Researcher: The binder covers a mostly helical surface of ParE, a bacterial plasmid stabilization system protein, where leucines lie among charged and polar side chains.

The target sequence is: MAYNVRIMEKAEQDLSEIVTYFTDKLCNPKAAESLLEEFLEEKNNISDNPYMYPLSNDSVLQSEGYHRFLFKKNYIALYLIDDNEKEVYIMRIFYAKRDYANLI

The starting minibinder is: QDSVYTSSELYEIIVSVFRRGLNVAPSGFREFARDARAILRELKANKTVSKYMKQIMSAVERAFGLDKPDQ

A model of the two together, with the target as the first chain:
């Protein structure tokens, strides 16, 4: 029933950079912890139902099958679904107010 | 042989350390720091753990001053 959610290497890098920014540049470990909690909660949610969140609003990403969820207000995770293997691949994590289609 | 963790397990450990550090009273900080240093040191030495996951662990250590020797 549940899908196996894999966080791909580039998304791990994206997430580490965001967390490090909050802890080191903003000196705000509470916000960094909150961001990770919300990410993990959403990861568990899409494991249970990967289709609960819409396809990306970007036409190219949508045509390639990218779904998205928002977390911590302004962060977006882009993911792909493999129904045959019952897997979800989290591909990238961006600040949502950027043109993330150009950053993929 | 190093233990193999899923990404979910690693993120749960990281969040647990973060949360405990944010909520520990000053009188409990030494025990928290000892426990956090032990688990994070072990995980960072584990060659099956990705370098990006280890970077997040290092950020946790810096956030609580755990990258310094015990006092």
């Amino acid at each position: 029933m549940a899908y196996n959610v894999r966080i791909m290497e580039k998304a791990e890098q994206d997430l580490s950079e965001i967390v490090t920014y909050f802890t080191d540049k903003l000196c705000n470990p509470k916000a960094a912890e909150s961001l990770l909690e919300e990410f993990l909660e959403e990861k568990n949610n899409i494991s249970d139902n990967p289709y609960m969140y819409p396809l990306s609003n970007d036409s190219v990403l949508q045509s390639e099958g990218y779904h998205r969820f928002l977390f911590k207000k302004n962060y977006i995770a882009l993911y792909l679904i493999d129904d045959n293997e019952k897997e979800v691949y989290i591909m990238r994590i961006f600040y949502a107010k950027r043109d993330y289609a150009n950053l993929i | 042989q190093d233990s193999v963790y899923t990404s979910s397990e690693l993120y749960e450990i990281i969040v647990s350390v973060f949360r405990r550090g944010l909520n520990v009273a000053p009188s409990g900080f030494r025990e928290f720091a000892r426990d956090a240093r032990a688990i994070l040191r072990e995980l960072k030495a584990n060659k099956t753990v990705s370098k990006y996951m280890k970077q997040i662990m290092s950020a946790v250590e810096r956030a609580f001053g755990l990258d310094k020797p015990d006092q």

How do they fit together?

Modeller: The binder's first helix lies against target residues including Glu33, Leu36, Glu37 and Leu40, while its third runs from target Glu9 toward Pro29. All structures and outcomes here are computed, with no affinity measurements behind them.

Researcher: Would the F18R mutant bind less well than the starting design?

Modeller: Yes, it is predicted to bind far less well. Binder Phe18, in the first helix, rests against target Thr23, Pro29, Ala32, Glu33 and Leu36. With arginine, no reliable binding arrangement emerges. A charge probably suits this largely nonpolar patch poorly, even with a glutamate nearby.

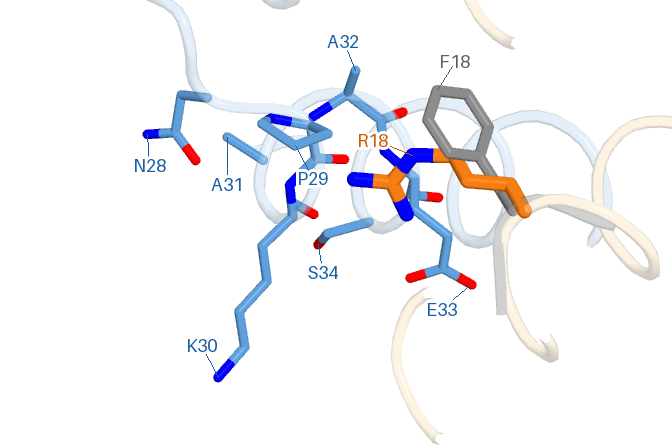
F18R is overlaid on the earlier pose, with the old side chain gray, the new one orange, and target residues including Pro29, Ala32 and Glu33 blue. Only one of the repeated predictions is pictured each time, with dashes for its possible hydrogen bonds; the description keeps to bonds found in a majority of the models.

Researcher: Would you expect V15W to destabilise the complex?

Modeller: Yes, the predicted destabilisation is large. Binder Val15, also in the first helix, sits against target Leu36 and Glu37. The mutant cannot be placed with confidence, so it is only an inference that tryptophan's rigid double ring fits this spot badly.

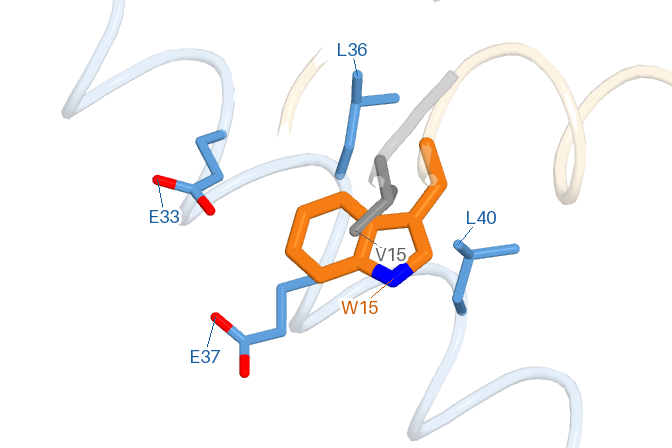
V15W is shown with target Glu33, Leu36, Glu37 and Leu40.

Researcher: Is R62K tolerated without loss of affinity?

Modeller: No, predicted affinity falls. Binder Arg62, in the third helix, forms a salt bridge with target Asp24. Lysine keeps the bridge and also presses against that aspartate, so the contacts don't explain the loss. Arginine's broad guanidinium group may pair better with the carboxylate.

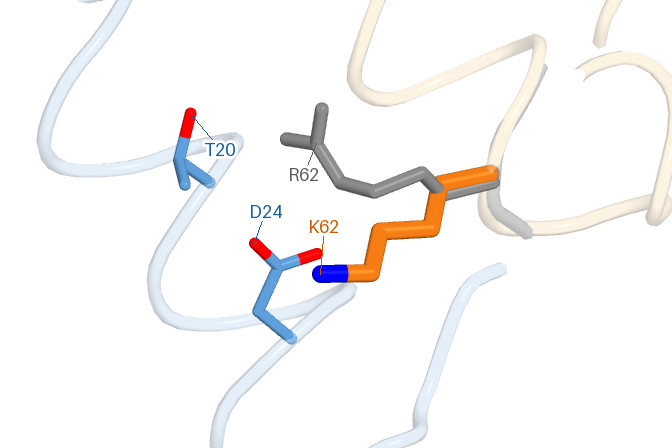
R62K is shown with target Thr20 and Asp24.

Researcher: Rate Y52L as positive, negative or null for affinity.

Modeller: Strongly negative, by prediction. Binder Tyr52, early in the third helix, lies against target Glu9, Glu12 and Gln13 and hydrogen-bonds to Gln13. Leucine's side chain cannot make that bond, but without a dependable structure for the mutant, the cause stays open.

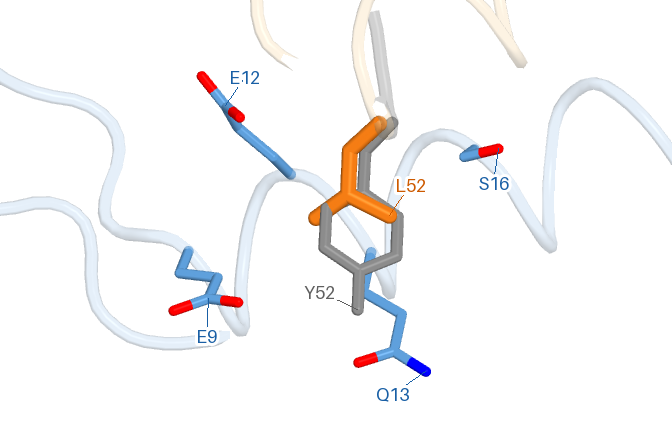
Y52L appears beside target Glu9, Glu12, Gln13 and Ser16.

Researcher: Would F18D bind less well than the best design so far?

Modeller: Yes, much weaker binding is expected, and the binder's placement becomes uncertain. Aspartate removes the ring that covers target Pro29, Ala32 and Leu36, and its negative charge may also repel target Glu33.

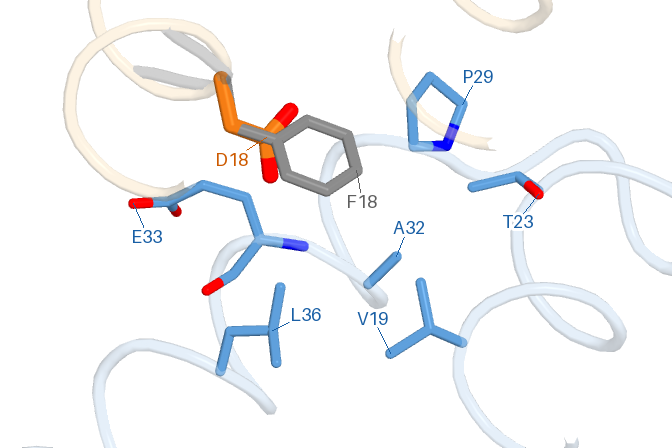
F18D is overlaid on the earlier pose, near target Thr23, Pro29, Ala32, Glu33 and Leu36.

Researcher: Would R62M destabilise the complex?

Modeller: Yes, the modelled complex is less stable. Methionine still touches target Asp24 but, being neutral, loses the salt bridge. A long side chain alone seems unable to replace arginine.

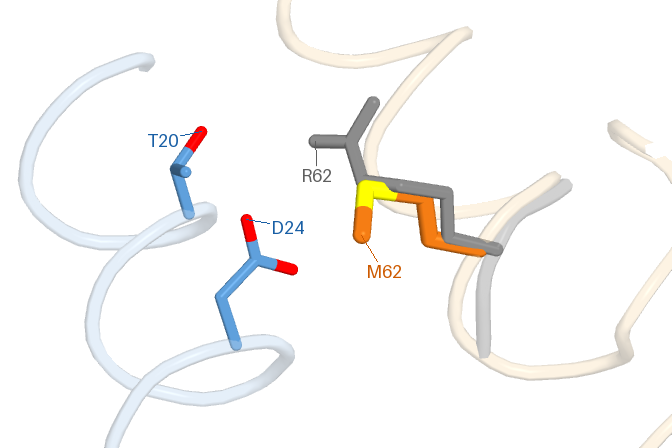
R62M appears beside target Thr20 and Asp24.

Researcher: Can the binder take R19N without losing affinity?

Modeller: No, computed affinity drops. Binder Arg19 reaches from the first helix to form salt bridges with target Glu33 and Glu37. The shorter, neutral asparagine only grazes Glu33, so the missing charge pairing is the likely cost.

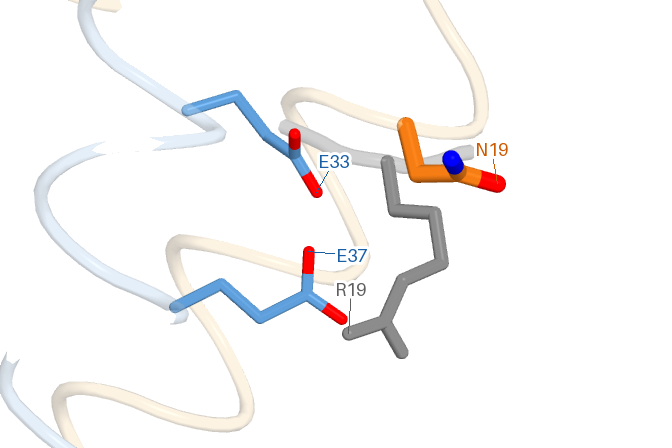
R19N is shown with target Glu33 and Glu37.

Researcher: Is Y52P positive, negative or null for affinity?

Modeller: Positive in the predictions, so it becomes the best design so far and is carried forward. Proline stays against target Glu12 and Gln13, giving up tyrosine's Glu9 contact and hydrogen bond. Binder Gln55 now bonds to target Gln13, and binder Arg62 settles against target Asp24. Proline restricts the backbone and often suits the start of a helix, which may explain why it helps where leucine does not.

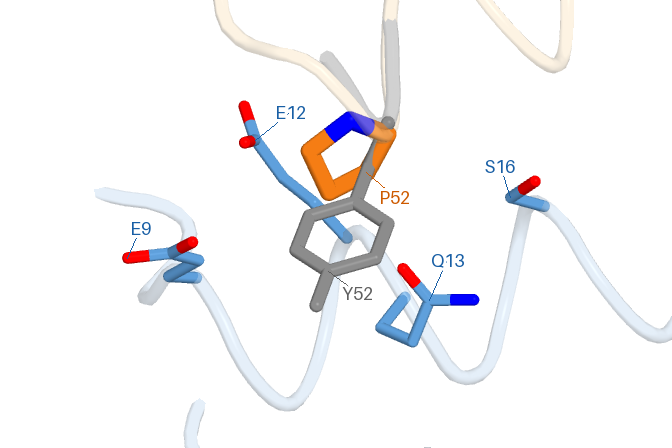
Y52P is shown with target Glu9, Glu12, Gln13 and Ser16.

Researcher: With Y52P in place, would R62K weaken binding?

Modeller: Yes, binding is again predicted to weaken. Both side chains touch target Asp24 and form a salt bridge with it, so the contacts cannot separate them. The repeated result suggests that the shape of the charged group matters.

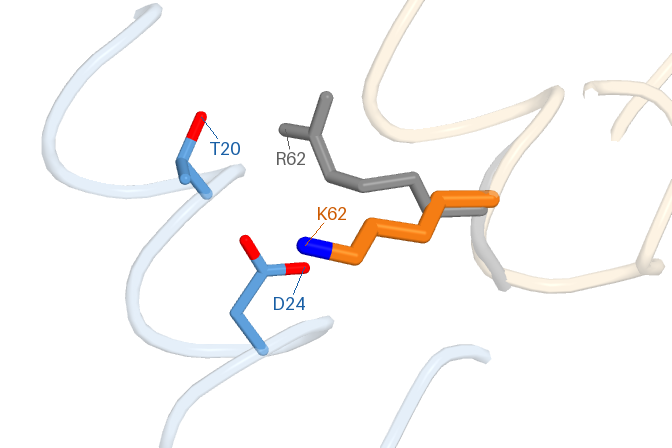
R62K appears beside target Thr20 and Asp24.

Researcher: Would you expect F18N to make the complex less stable?

Modeller: Yes, far less stable, as modelled. Asparagine hydrogen-bonds to the backbone of target Pro29 and touches Glu33, but phenylalanine's packing with Thr23, Pro29, Ala32 and Leu36 disappears. Binder Arg19 gains packing against target Glu33, while binder Ala59 and Arg62 lose theirs against target Thr23 and Asp24. The new bond apparently cannot repay putting a polar group in this patch.

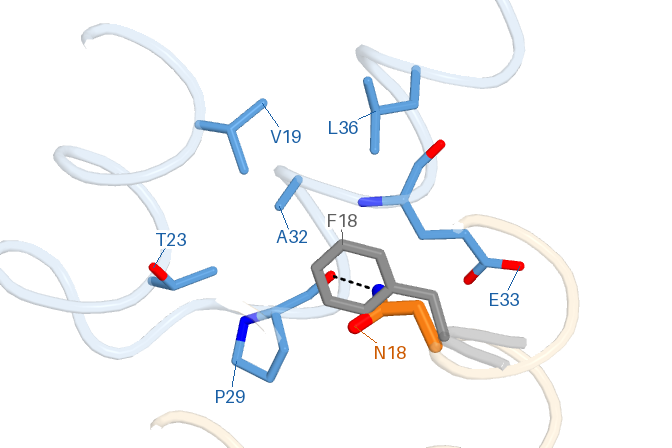
F18N is shown among target Thr23, Pro29, Ala32, Glu33 and Leu36.

Researcher: Is L22F tolerated?

Modeller: Yes, with predicted affinity about unchanged, so it is not kept. Binder Leu22, in the first helix, meets target Pro29, Lys30 and Glu33, as does phenylalanine. Elsewhere, the binder gains hydrogen bonds to target Glu12 and Ser16 and contact with Val19, but loses packing against Ala32 and Asp24. These shifts may cancel out.

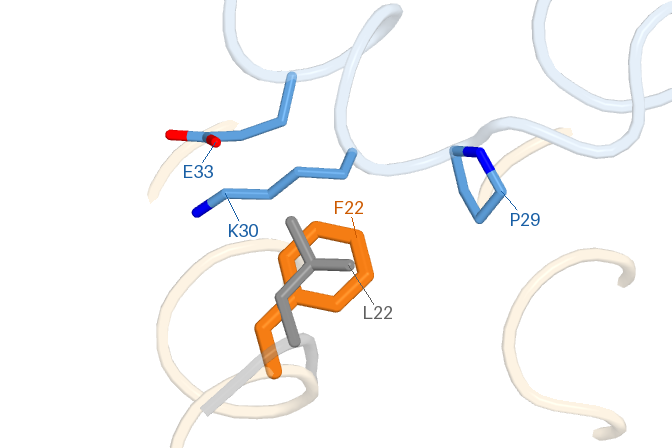
L22F appears beside target Pro29, Lys30 and Glu33.

Researcher: How would you rate F18L for affinity?

Modeller: Positive, by prediction, and it joins Y52P in the best design so far. Leucine keeps only the contact with target Glu33, and binder Arg62 loses its packing against target Asp24, so the contacts don't account for the gain. Taken with arginine, aspartate and asparagine, this suggests that the position needs a hydrophobic side chain, though not necessarily a ring.

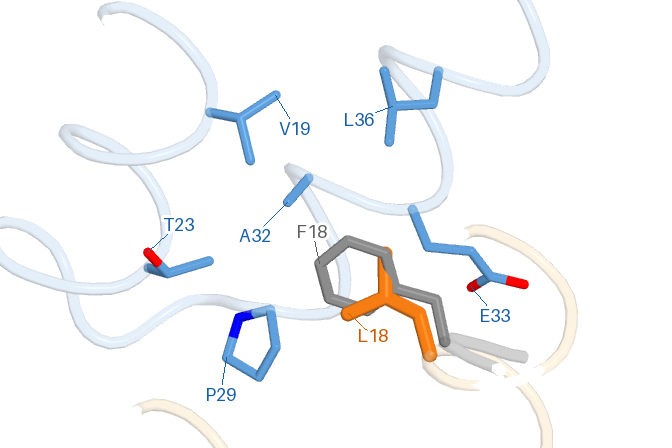
F18L is shown among target Thr23, Pro29, Ala32, Glu33 and Leu36.

Researcher: Would R19G/S50N bind less well than that design?

Modeller: Yes, it is expected to bind far less well. Before the substitutions, binder Arg19 pairs with target Glu33 and Glu37, and binder Ser50, in a loop, hydrogen-bonds to target Glu12. The mutant has no trustworthy bound structure. Glycine removes the charge and may loosen the helix, while asparagine may disturb the loop's bond, but their shares of the loss cannot be separated.

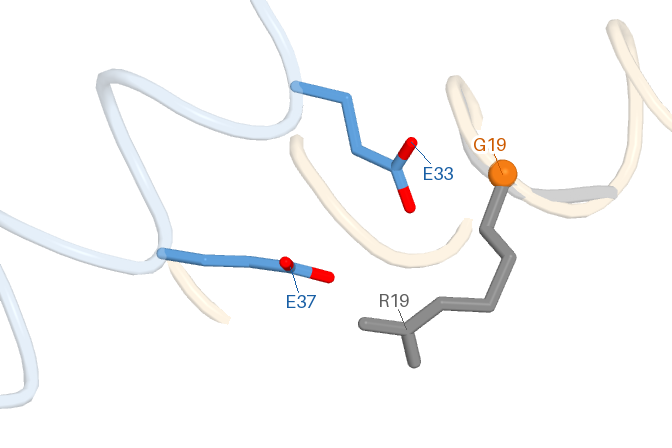
R19G, from R19G/S50N, is overlaid on the earlier pose beside target Glu33 and Glu37.

Researcher: Would R19M destabilise the complex?

Modeller: Yes, computed stability declines. Methionine leans on target Glu33 but cannot form arginine's salt bridges with Glu33 and Glu37. The loss comes even though binder Ser7 gains a hydrogen bond to target Glu12 and binder Ile56 reaches target Val19. As with asparagine, the missing positive charge is the probable cause.

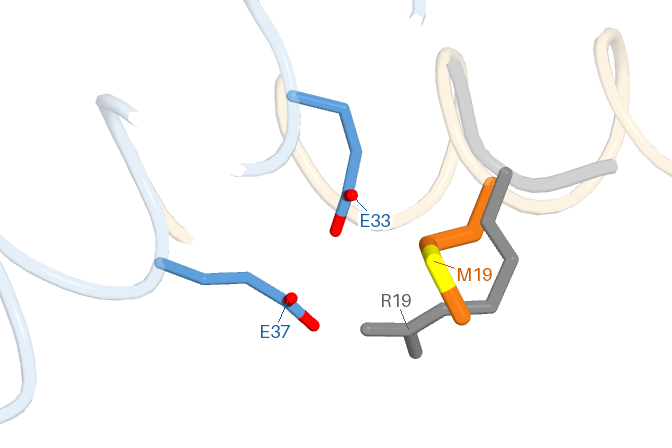
R19M is shown with target Glu33 and Glu37.

Researcher: Is V15Y tolerated without loss of affinity?

Modeller: Yes, modelled affinity is about the same, and valine stays. Tyrosine retains the contacts with target Leu36 and Glu37, adds Glu33 and Leu40, and hydrogen-bonds to Glu37. Binder Ser7 also engages target Ile7 and Glu12. However, binder Ser8 trades its hydrogen bond to target Lys43 for simple contact, binder Tyr11 leaves target Leu36, and binder Arg19 loses its bridge to target Glu33. The gains seem to be offset. Since tyrosine fits, tryptophan's trouble may be its particular shape or still greater bulk.

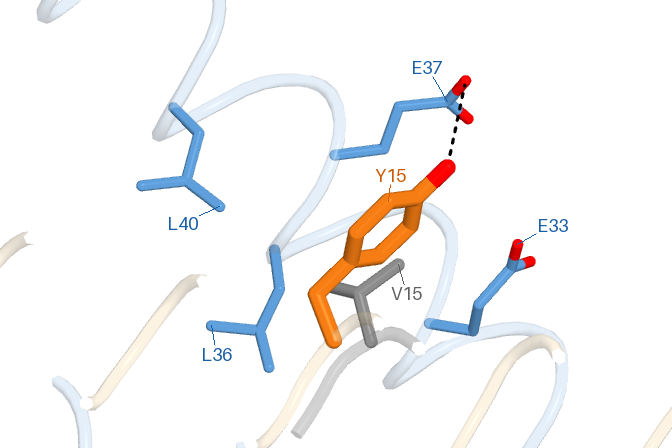
V15Y appears beside target Glu33, Leu36, Glu37 and Leu40.

Researcher: Rate L22N/I56L as positive, negative or null.

Modeller: Positive for predicted affinity, and both substitutions are kept. Binder Asn22 touches target Pro29 and Lys30 as leucine does, and adds hydrogen bonds to Glu33 and the backbone of Pro29. In the third helix, binder Leu56 keeps isoleucine's contact with target Ser16, bonds to it through its own backbone, and reaches target Val19. Binder Ser7 engages target Ile7 and Glu12, and binder Ser8 rests against target Lys43, while binder Gln55 loses its bond to target Ser16. The polar pairing, the extra nonpolar contact or both could be responsible, as neither substitution appears alone.

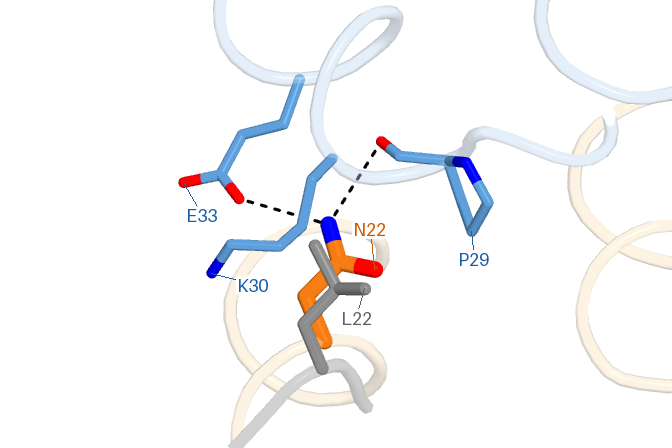
L22N, from L22N/I56L, is shown with target Pro29, Lys30 and Glu33.

Researcher: Which design is best overall?

Modeller: The one carrying F18L/L22N/Y52P/I56L. It is predicted to bind far better than the start, with a confidently modelled interface.

Its sequence is: QDSVYTSSELYEIIVSVLRRGNNVAPSGFREFARDARAILRELKANKTVSKPMKQLMSAVERAFGLDKPDQ

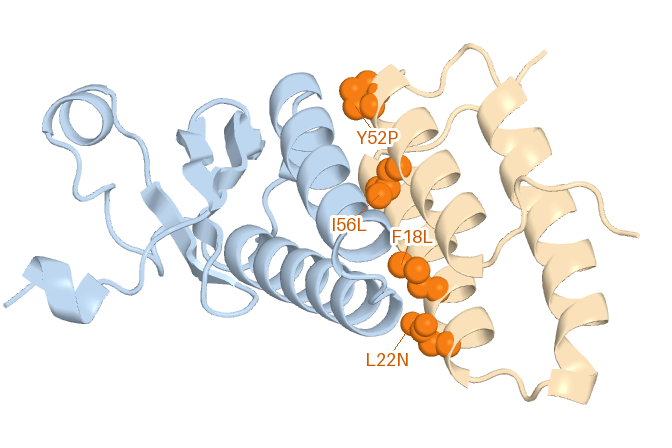
The whole final complex shows the target in pale blue and the binder in pale orange, with the F18L/L22N/Y52P/I56L side chains as orange spheres.

Researcher: What does this target want from a binder?

Modeller: The predictions favor a hydrophobic centre with matched polar groups around it. On the binder's first helix, Tyr11 covers target Ile7, Leu15, Leu36 and Leu40, though no mutant tests its importance. Valine suffices at binder position 15, and leucine does best at 18, beside target Ala32 and Glu33. Arginine is favored at binder position 19, facing target Glu33 and Glu37, and at 62, facing target Asp24. Proline is preferred at binder position 52, against target Glu12 and Gln13. Binder Asn22 and Leu56 are favored as a pair, offering hydrogen bonds around target Pro29 and nonpolar contact with target Val19.

On the binder, the predictions argue against charged or polar residues at 18, tryptophan at 15, leucine at 52, neutral replacements for either arginine, and even lysine at 62. Tyrosine at 15 and phenylalanine at 22 add bulk with no expected gain, so suiting the local chemistry appears to matter more than simply touching more of the target.